# Mutating a minibinder against a Vibrio quintilis FG-GAP repeat protein

The starting design is an 87-residue minibinder that lays its sixth strand along a strand of the target, an FG-GAP repeat protein from Vibrio quintilis (possibly a single domain of it). All complexes here are modelled, so structures and outcomes alike are predictions, not measurements.

Target: MTDVNGDGKADVVGFGNAGVYVSLSTGTGFTSPSLWVKQYGHDAGGGRVTKHPRMMADVNGDGKADVVGFSDDGVYYSLSQKTSFASPVHAIQKFGYVADGWRIDKHPRMMADINGDGKADIVGFANNGVHVSLSPLSK

Starting design: QRRVFVQEQIEIVDDKPRIVMSIISGRGNVSTKLTVVSNTPDEFLFRLSLTYLDKKGEEKVKRTLIILLRKTEDFDQIIIRATFLLD

A model of the two together, with the target as the first chain:
Amino acid sequence: MTDVNGDGKADVVGFGNAGVYVSLSTGTGFTSPSLWVKQYGHDAGGGRVTKHPRMMADVNGDGKADVVGFSDDGVYYSLSQKTSFASPVHAIQKFGYVADGWRIDKHPRMMADINGDGKADIVGFANNGVHVSLSPLSK
Amino acid sequence: QRRVFVQEQIEIVDDKPRIVMSIISGRGNVSTKLTVVSNTPDEFLFRLSLTYLDKKGEEKVKRTLIILLRKTEDFDQIIIRATFLLD
């Protein structure tokens, strides 16, 4: 398990109207929230909590939690760059609200390391069975 | 030292925060308490108390986090990631 900047302390990740904000632990408190990527938000990216799951997971195995978004047209990753998140990369055209018709109330989706390689993979529970997509990313 | 990871997922609907998922790595349990400290037109302030309990149910480590959200950012989801260091 990792944190967003790899320092082993508490961090707060917020999904707001302009995107993803991060507040880092300073030991006794938190830094002011900084906007780390202008996506995955209500206004920036069209994210809706009722349609588009948003998660944190280490998808490239580098010890830093990355943003994972389940959008209309599939899954996007934004890799942590320690002080920001990279621009989203379209990982796969599956597991989305439009891409294969995934619904939060029916089809759980999660990130887990399925093959033991230290990278979180996509796992989804559809009406017709379990769907898996292994992370192709490298540190 | 041993490290235990905790992730708390909180959704905010109509200015009411609610813990919707708690994830813990390893053995033991985490007792979580969410308290709204203040809710003004400009800011939303809440306190999250996390207590790591050993296998016998005894408190080993406690952390208290104060979370301030500006209303202008209109957060609808917060993910808190924390690590406990155990001896």
């Amino acid at each position: 398990m990792t944190d967003v900047n790899g320092d082993g302390k508490a961090d707060v990740v917020g999904f707001g109207n302009a995107g993803v904000y991060v507040s880092l632990s300073t030991g006794t408190g938190f830094t002011s929230p900084s906007l780390w990527v202008k996506q995955y938000g209500h206004d920036a990216g069209g994210g809706r909590v009722t349609k588009h799951p948003r998660m944190m997971a280490d998808v490239n195995g580098d010890g830093k939690a990355d943003v994972v978004g389940f959008s209309d047209d599939g899954v996007y990753y934004s890799l942590s760059q320690k002080t920001s998140f990279a621009s989203p990369v379209h990982a796969i055209q599956k597991f989305g609200y439009v891409a294969d018709g995934w619904r939060i109330d029916k089809h759980p989706r999660m990130m887990a390391d399925i093959n033991g390689d230290g990278k979180a993979d996509i796992v989804g529970f559809a009406n017709n069975g379990v769907h898996v997509s292994l992370s192709p990313l490298s540190k | 030292q041993r490290r235990v990871f905790v992730q708390e997922q909180i959704e905010i609907v109509d200015d009411k925060p609610r813990i919707v998922m708690s994830i813990i790595s390893g053995r033991g349990n985490v007792s979580t308490k969410l308290t709204v400290v203040s809710n003004t037109p400009d800011e939303f302030l809440f306190r999250l108390s996390l207590t790591y309990l050993d296998k016998k149910g005894e408190e080993k480590v406690k952390r208290t986090l104060i979370i301030l959200l500006r209303k202008t950012e209109d957060f609808d989801q917060i993910i808190i990631r924390a690590t406990f260091l155990l001896d």

Binder D76, Q77, I79 and R81 pair through their backbones with target F15, V13 and D11. Binder D76 and Q77 also engage target R54, while binder I79 rests against target F15, M55 and M56. In the preceding loop, binder F75 covers target G14, F15, G16 and Y21. Each candidate is built on, and compared with, the best design so far, called the working design.

## Candidate 1

E to N at position 73 and Q to T at position 77 may render the binder far less potent. No reliable pose emerges. Binder E73 had a backbone hydrogen bond with target N17, and binder Q77, in strand 6, hydrogen-bonded to target R54. Threonine may be too short for that, though the two effects cannot be separated. The starting design stays.

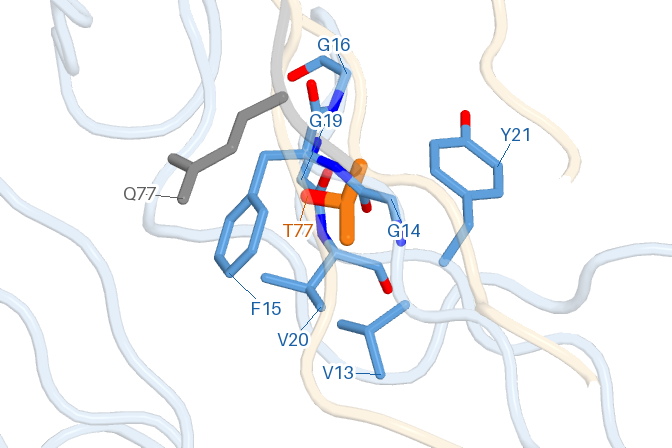
Q to T at position 77, overlaid on the earlier pose near target F15 and Y21, with the old side chain gray, the new one orange and target residues blue. Each close-up shows one of several predicted models, with close polar atoms joined by dashes; a bond that most other predictions lack is treated as absent in the text.

## Candidate 2

Bearing D to M at position 76 and I to Y at position 79, the binder is predicted to bind much less strongly. Its placement becomes uncertain. Methionine cannot replace binder D76's salt bridge with target R54, and tyrosine may be too bulky for binder I79's place against target F15, M55 and M56. Both are dropped.

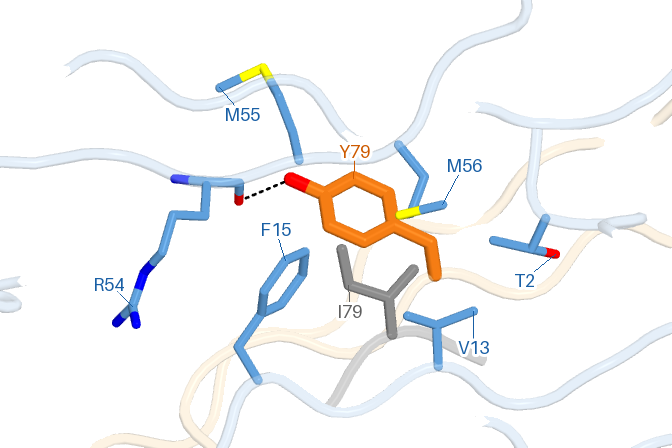
I to Y at position 79, with target F15, M55 and M56.

## Candidate 3

With A to I at position 82, the binder is expected to hold the target far less firmly. The model settles on no clear complex. Binder A82, in strand 6, sits against target A10, where a larger, branched side chain probably lacks room. Alanine stays.

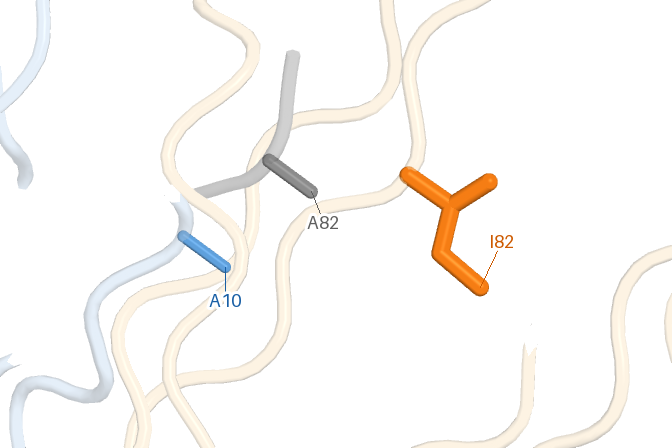
A to I at position 82, overlaid on the earlier pose beside target A10.

## Candidate 4

In the variant with Q to D at position 77 and R to L at position 81, predicted recognition is much poorer. No dependable pose remains. Aspartate could attract target R54 but has less reach than binder Q77. Leucine lacks the polar tip with which binder R81 bonded to the backbone of target T2. Either loss could matter, and neither mutation is kept.

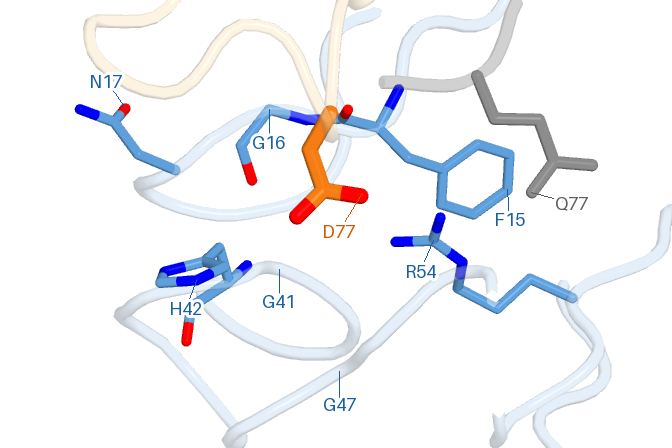
Q to D at position 77, overlaid on the earlier pose near target F15 and R54.

## Candidate 5

F to N at position 75 may make the binder far less potent. The loop's phenylalanine covered target G14, F15, G16 and Y21, whereas asparagine reaches only G14. Binder Q77 also loses a hydrogen bond to target R54, and new contacts elsewhere do not compensate. This glycine-rich, aromatic patch appears to suit a broad nonpolar ring, and phenylalanine stays.

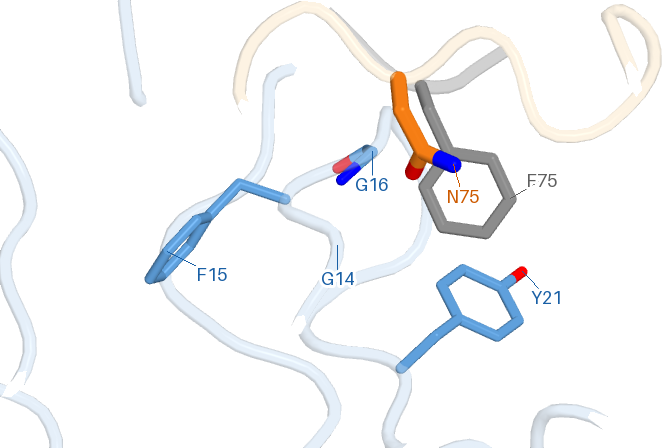
F to N at position 75, with target G14, F15, G16 and Y21.

## Candidate 6

Bearing I to N at position 78, the binder is computed to bind much less strongly. It finds no convincing position. Binder I78 only grazed target V12, V13 and G14, so direct contacts explain little. Asparagine is a poorer strand former and may unsettle strand 6. It is discarded.

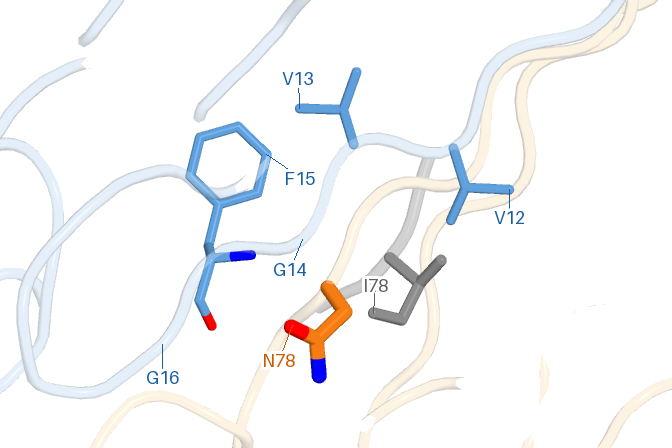
I to N at position 78, overlaid on the earlier pose near target V12, V13 and G14.

## Candidate 7

With A to G at position 82, the binder is predicted to hold the target more firmly. Alanine pressed against target A10, while glycine only brushes target K9 and A10. Binder I67 gains contact with target V12, so removing the methyl group may let neighbouring strand 5 settle differently. This becomes the working design.

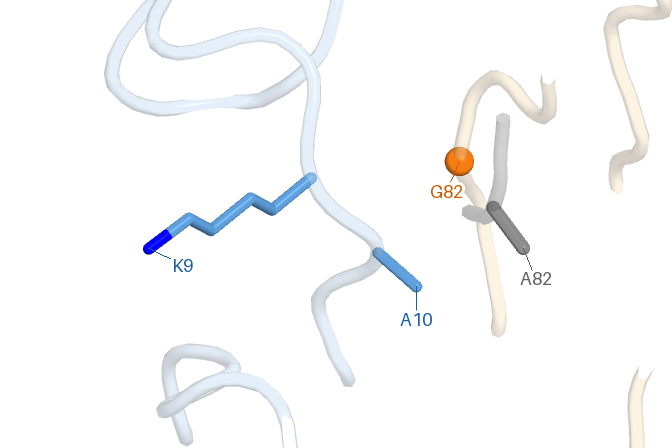
A to G at position 82, with target K9 and A10.

## Candidate 8

In the variant with R to K at position 63 and F to N at position 75, modelled recognition is far poorer. The docking becomes unreliable. Binder R63, in strand 5, only skimmed target G27. Losing the ring at binder position 75 is the likelier cause, since that mutation was costly alone. Neither is carried forward.

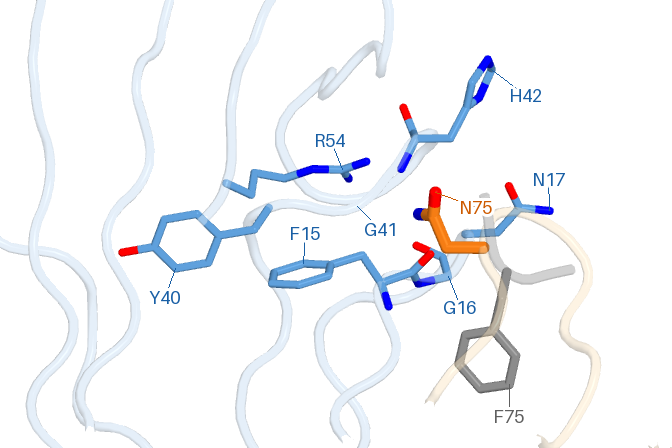
F to N at position 75, overlaid on the earlier pose near target F15, G16 and N17.

## Candidate 9

V to L at position 13 may leave the binder about equally potent. In strand 1, the longer leucine turns a glancing touch on target V49 into real packing, but this peripheral contact seems to add little. The working design keeps valine.

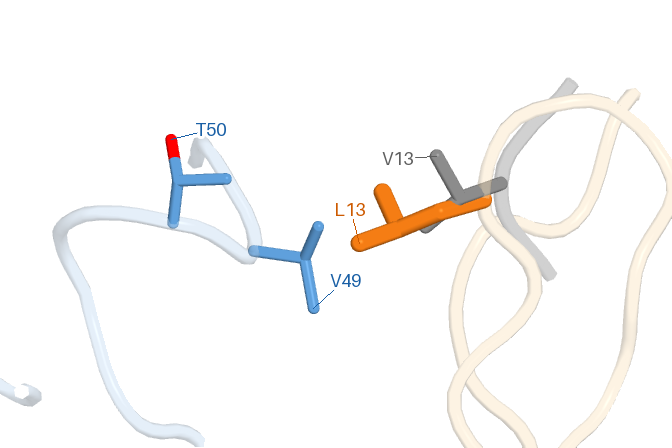
V to L at position 13, with target V49 and T50.

## Candidate 10

Bearing L to V at position 69 and F to E at position 84, the binder is predicted to bind less strongly. Position 69, in strand 5, has no lasting target contact either way, and position 84, in strand 6, loses only a faint touch on target A10. The contacts do not account for the decline, and both mutations are dropped.

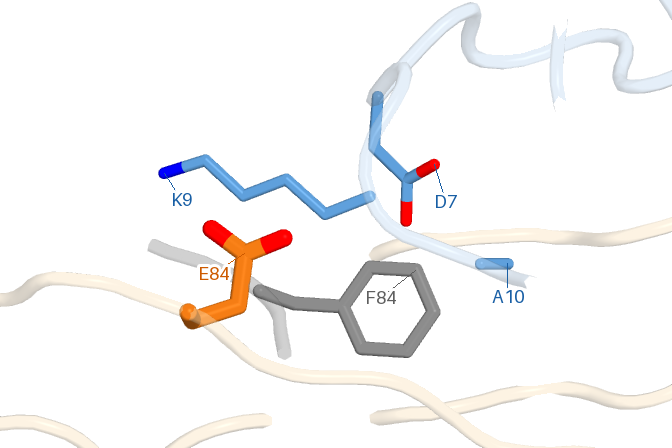
F to E at position 84, with target D7, K9 and A10.

## Candidate 11

With E to D at position 11 and Q to W at position 77, the binder is expected to hold the target much less firmly. No trustworthy pose results. Binder E11, in strand 1, leaned on target V49, which aspartate may not reach. Tryptophan may crowd target F15 and disrupt binder Q77's hydrogen bonds with target R54. The effects are entangled, and neither mutation is kept.

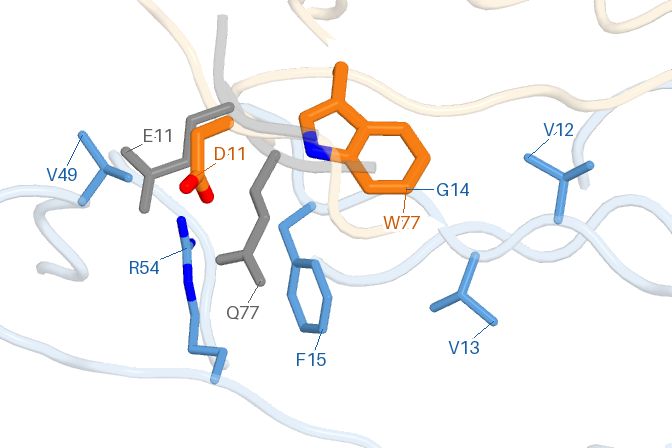
Q to W at position 77 and E to D at position 11, overlaid on the earlier pose near target F15, V49 and R54.

## Candidate 12

In the variant with S to Y at position 25 and F to T at position 75, predicted recognition is far poorer. The binder's position is unresolved. Binder S25, in strand 2, had no regular target contact. Threonine, like asparagine, is probably too small and polar to cover the patch around target F15 and Y21. The working design stands.

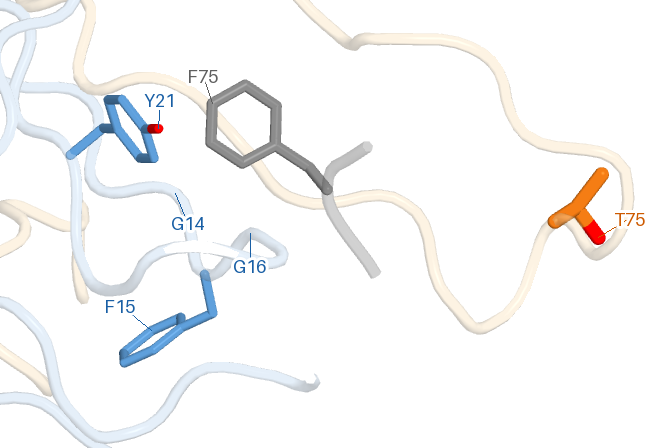
F to T at position 75, overlaid on the earlier pose near target G14, F15, G16 and Y21.

## Candidate 13

F to Y at position 44 and L to R at position 68 may render the binder more potent. These positions, in strands 4 and 5, make no sustained target contact before or after. Binder L69 newly meets target V12, suggesting an indirect adjustment that cannot be credited to either mutation alone. Both enter the working design.

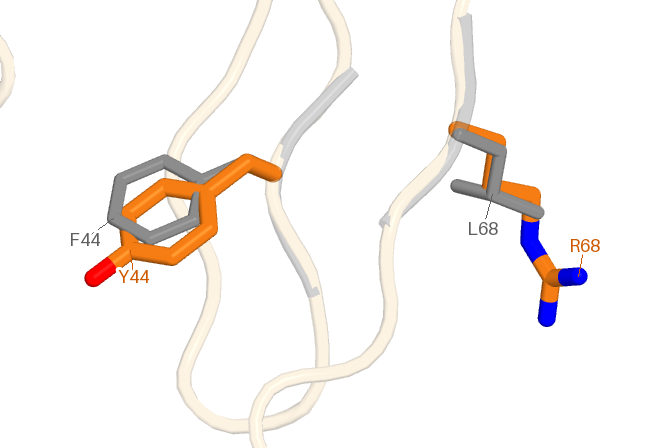
F to Y at position 44 and L to R at position 68, with no target residue close enough to draw.

## Candidate 14

Bearing L to Q at position 85, the binder is computed to bind less strongly. Neither side chain at this end of strand 6 engages the target steadily. Binder D74 gains a hydrogen bond to target N17, but binder L69 loses target V12, so the cost is probably indirect. Leucine stays.

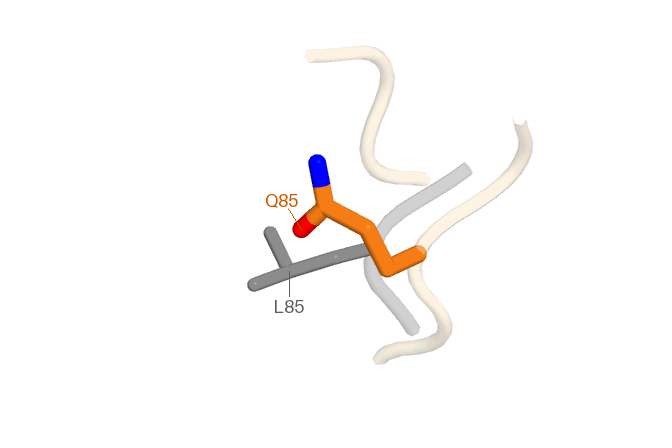
L to Q at position 85, with no target residue close enough to draw.

## Candidate 15

With L to E at position 65 and E to K at position 73, the binder is predicted to hold the target about as firmly. Position 65, in strand 5, gives up a light touch on target A10. Lysine still lies against target Y21, probably through its aliphatic stem, but the backbone bond with target N17 disappears. Binder D74 bonds to N17 instead, and other gains and losses seem to balance. Neither mutation is adopted.

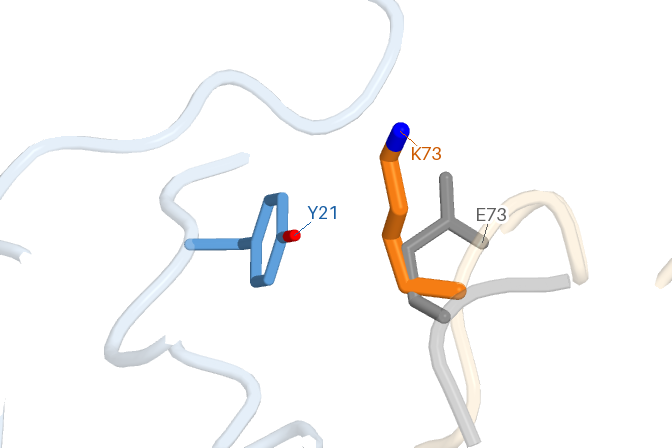
E to K at position 73, with target Y21.

## Candidate 16

In the variant with R to N at position 63 and D to L at position 76, modelled recognition is much poorer. Binder R63, which in the working design pairs with target D7, loses that salt bridge. Leucine at 76 keeps the backbone bond with target F15 and touches target V49, but forfeits the salt bridge with target R54. Nonpolar contact seems a poor trade for these charge pairs, though their shares are unknown. Both mutations are dropped.

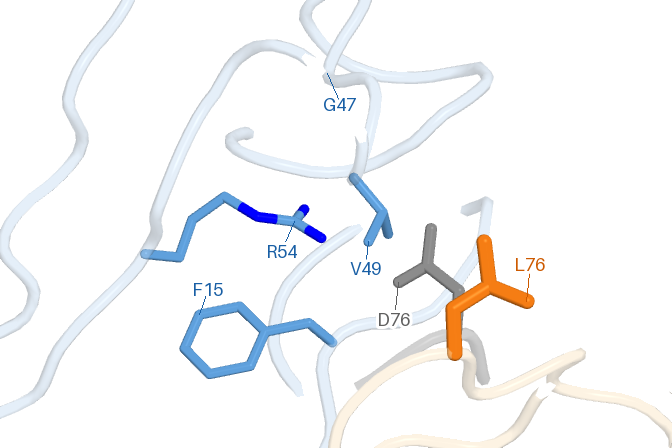
D to L at position 76, with target F15, V49 and R54.

## Candidate 17

K to H at position 62 and F to L at position 75 may make the binder less potent. Position 62, in strand 5, stays clear of the target. Leucine retains target G14 and F15 but loses G16 and Y21, suggesting that a nonpolar side chain only partly replaces the ring. The working design is unchanged.

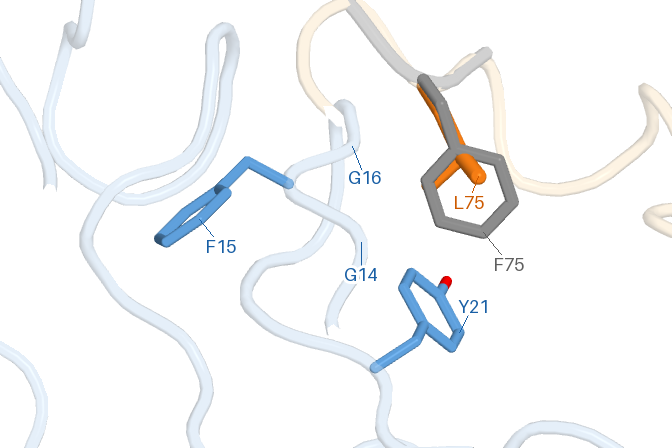
F to L at position 75, with target G14, F15, G16 and Y21.

## Candidate 18

Bearing R to Q at position 63 and G to A at position 82, the binder is predicted to bind more strongly. Glutamine trades the salt bridge with target D7 for a slight touch, and the restored alanine meets target A10 again. Binder L65, R70 and F75 gain target G8, S32 and P33 respectively, while some other contacts fade. Glycine was favored earlier, so the choice between these small residues may depend on context, or glutamine may supply the gain. Both are carried forward.

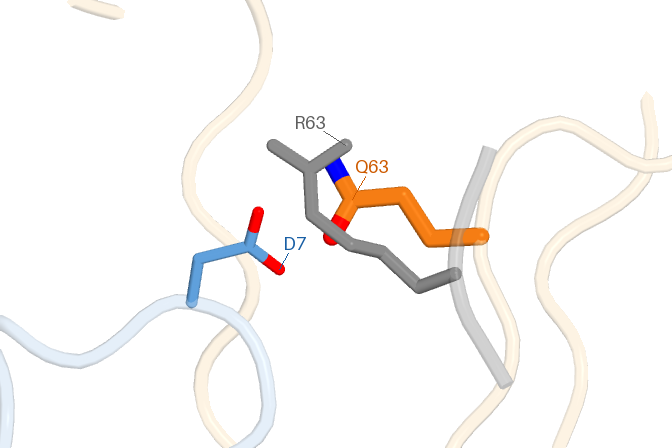
R to Q at position 63 beside target D7, with the old binder overlaid on the new pose.

## What the target wants

Candidate 18 is the best design overall, with a confidently modelled interface and much stronger predicted binding than the start. It differs only by F to Y at position 44, R to Q at position 63 and L to R at position 68.

Final design: QRRVFVQEQIEIVDDKPRIVMSIISGRGNVSTKLTVVSNTPDEYLFRLSLTYLDKKGEEKVKQTLIIRLRKTEDFDQIIIRATFLLD

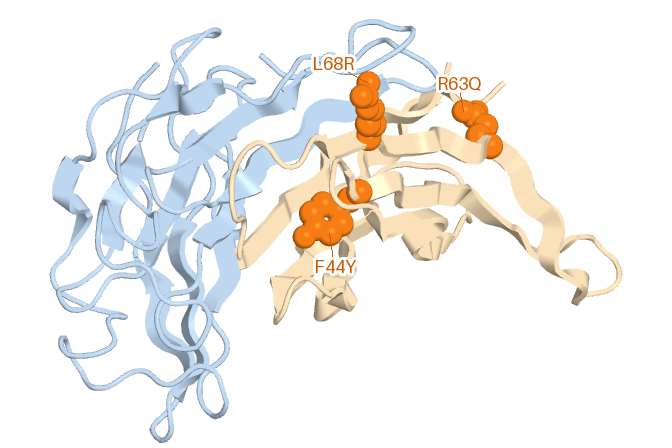
The final complex, with the target pale blue, the binder pale orange and side chains that differ from the start as orange spheres.

The predictions favor an intact strand pairing, with binder D76, Q77, I79, R81 and T83 running along target F15, V13, D11 and K9. Binder I67 and L69 add nonpolar support from strand 5 against target F30 and V12.

On the binder, they favor an aromatic ring at 75 over target G14, F15 and Y21, isoleucine at 78, and alanine or glycine at 82 beside target A10. They also point to an acid at 76 and glutamine at 77 for target R54, a medium nonpolar side chain at 79 against target F15, M55 and M56, and arginine at 81, although these were only changed in pairs. Binder positions 13, 65 and 73 look more tolerant, and the salt bridge from 63 appears dispensable.

The changes to avoid, by these predictions, are a small or polar residue at 75, asparagine at 78, bulk at 82, loss of the polar partners of target R54, and polar replacements for binder F84 or L85.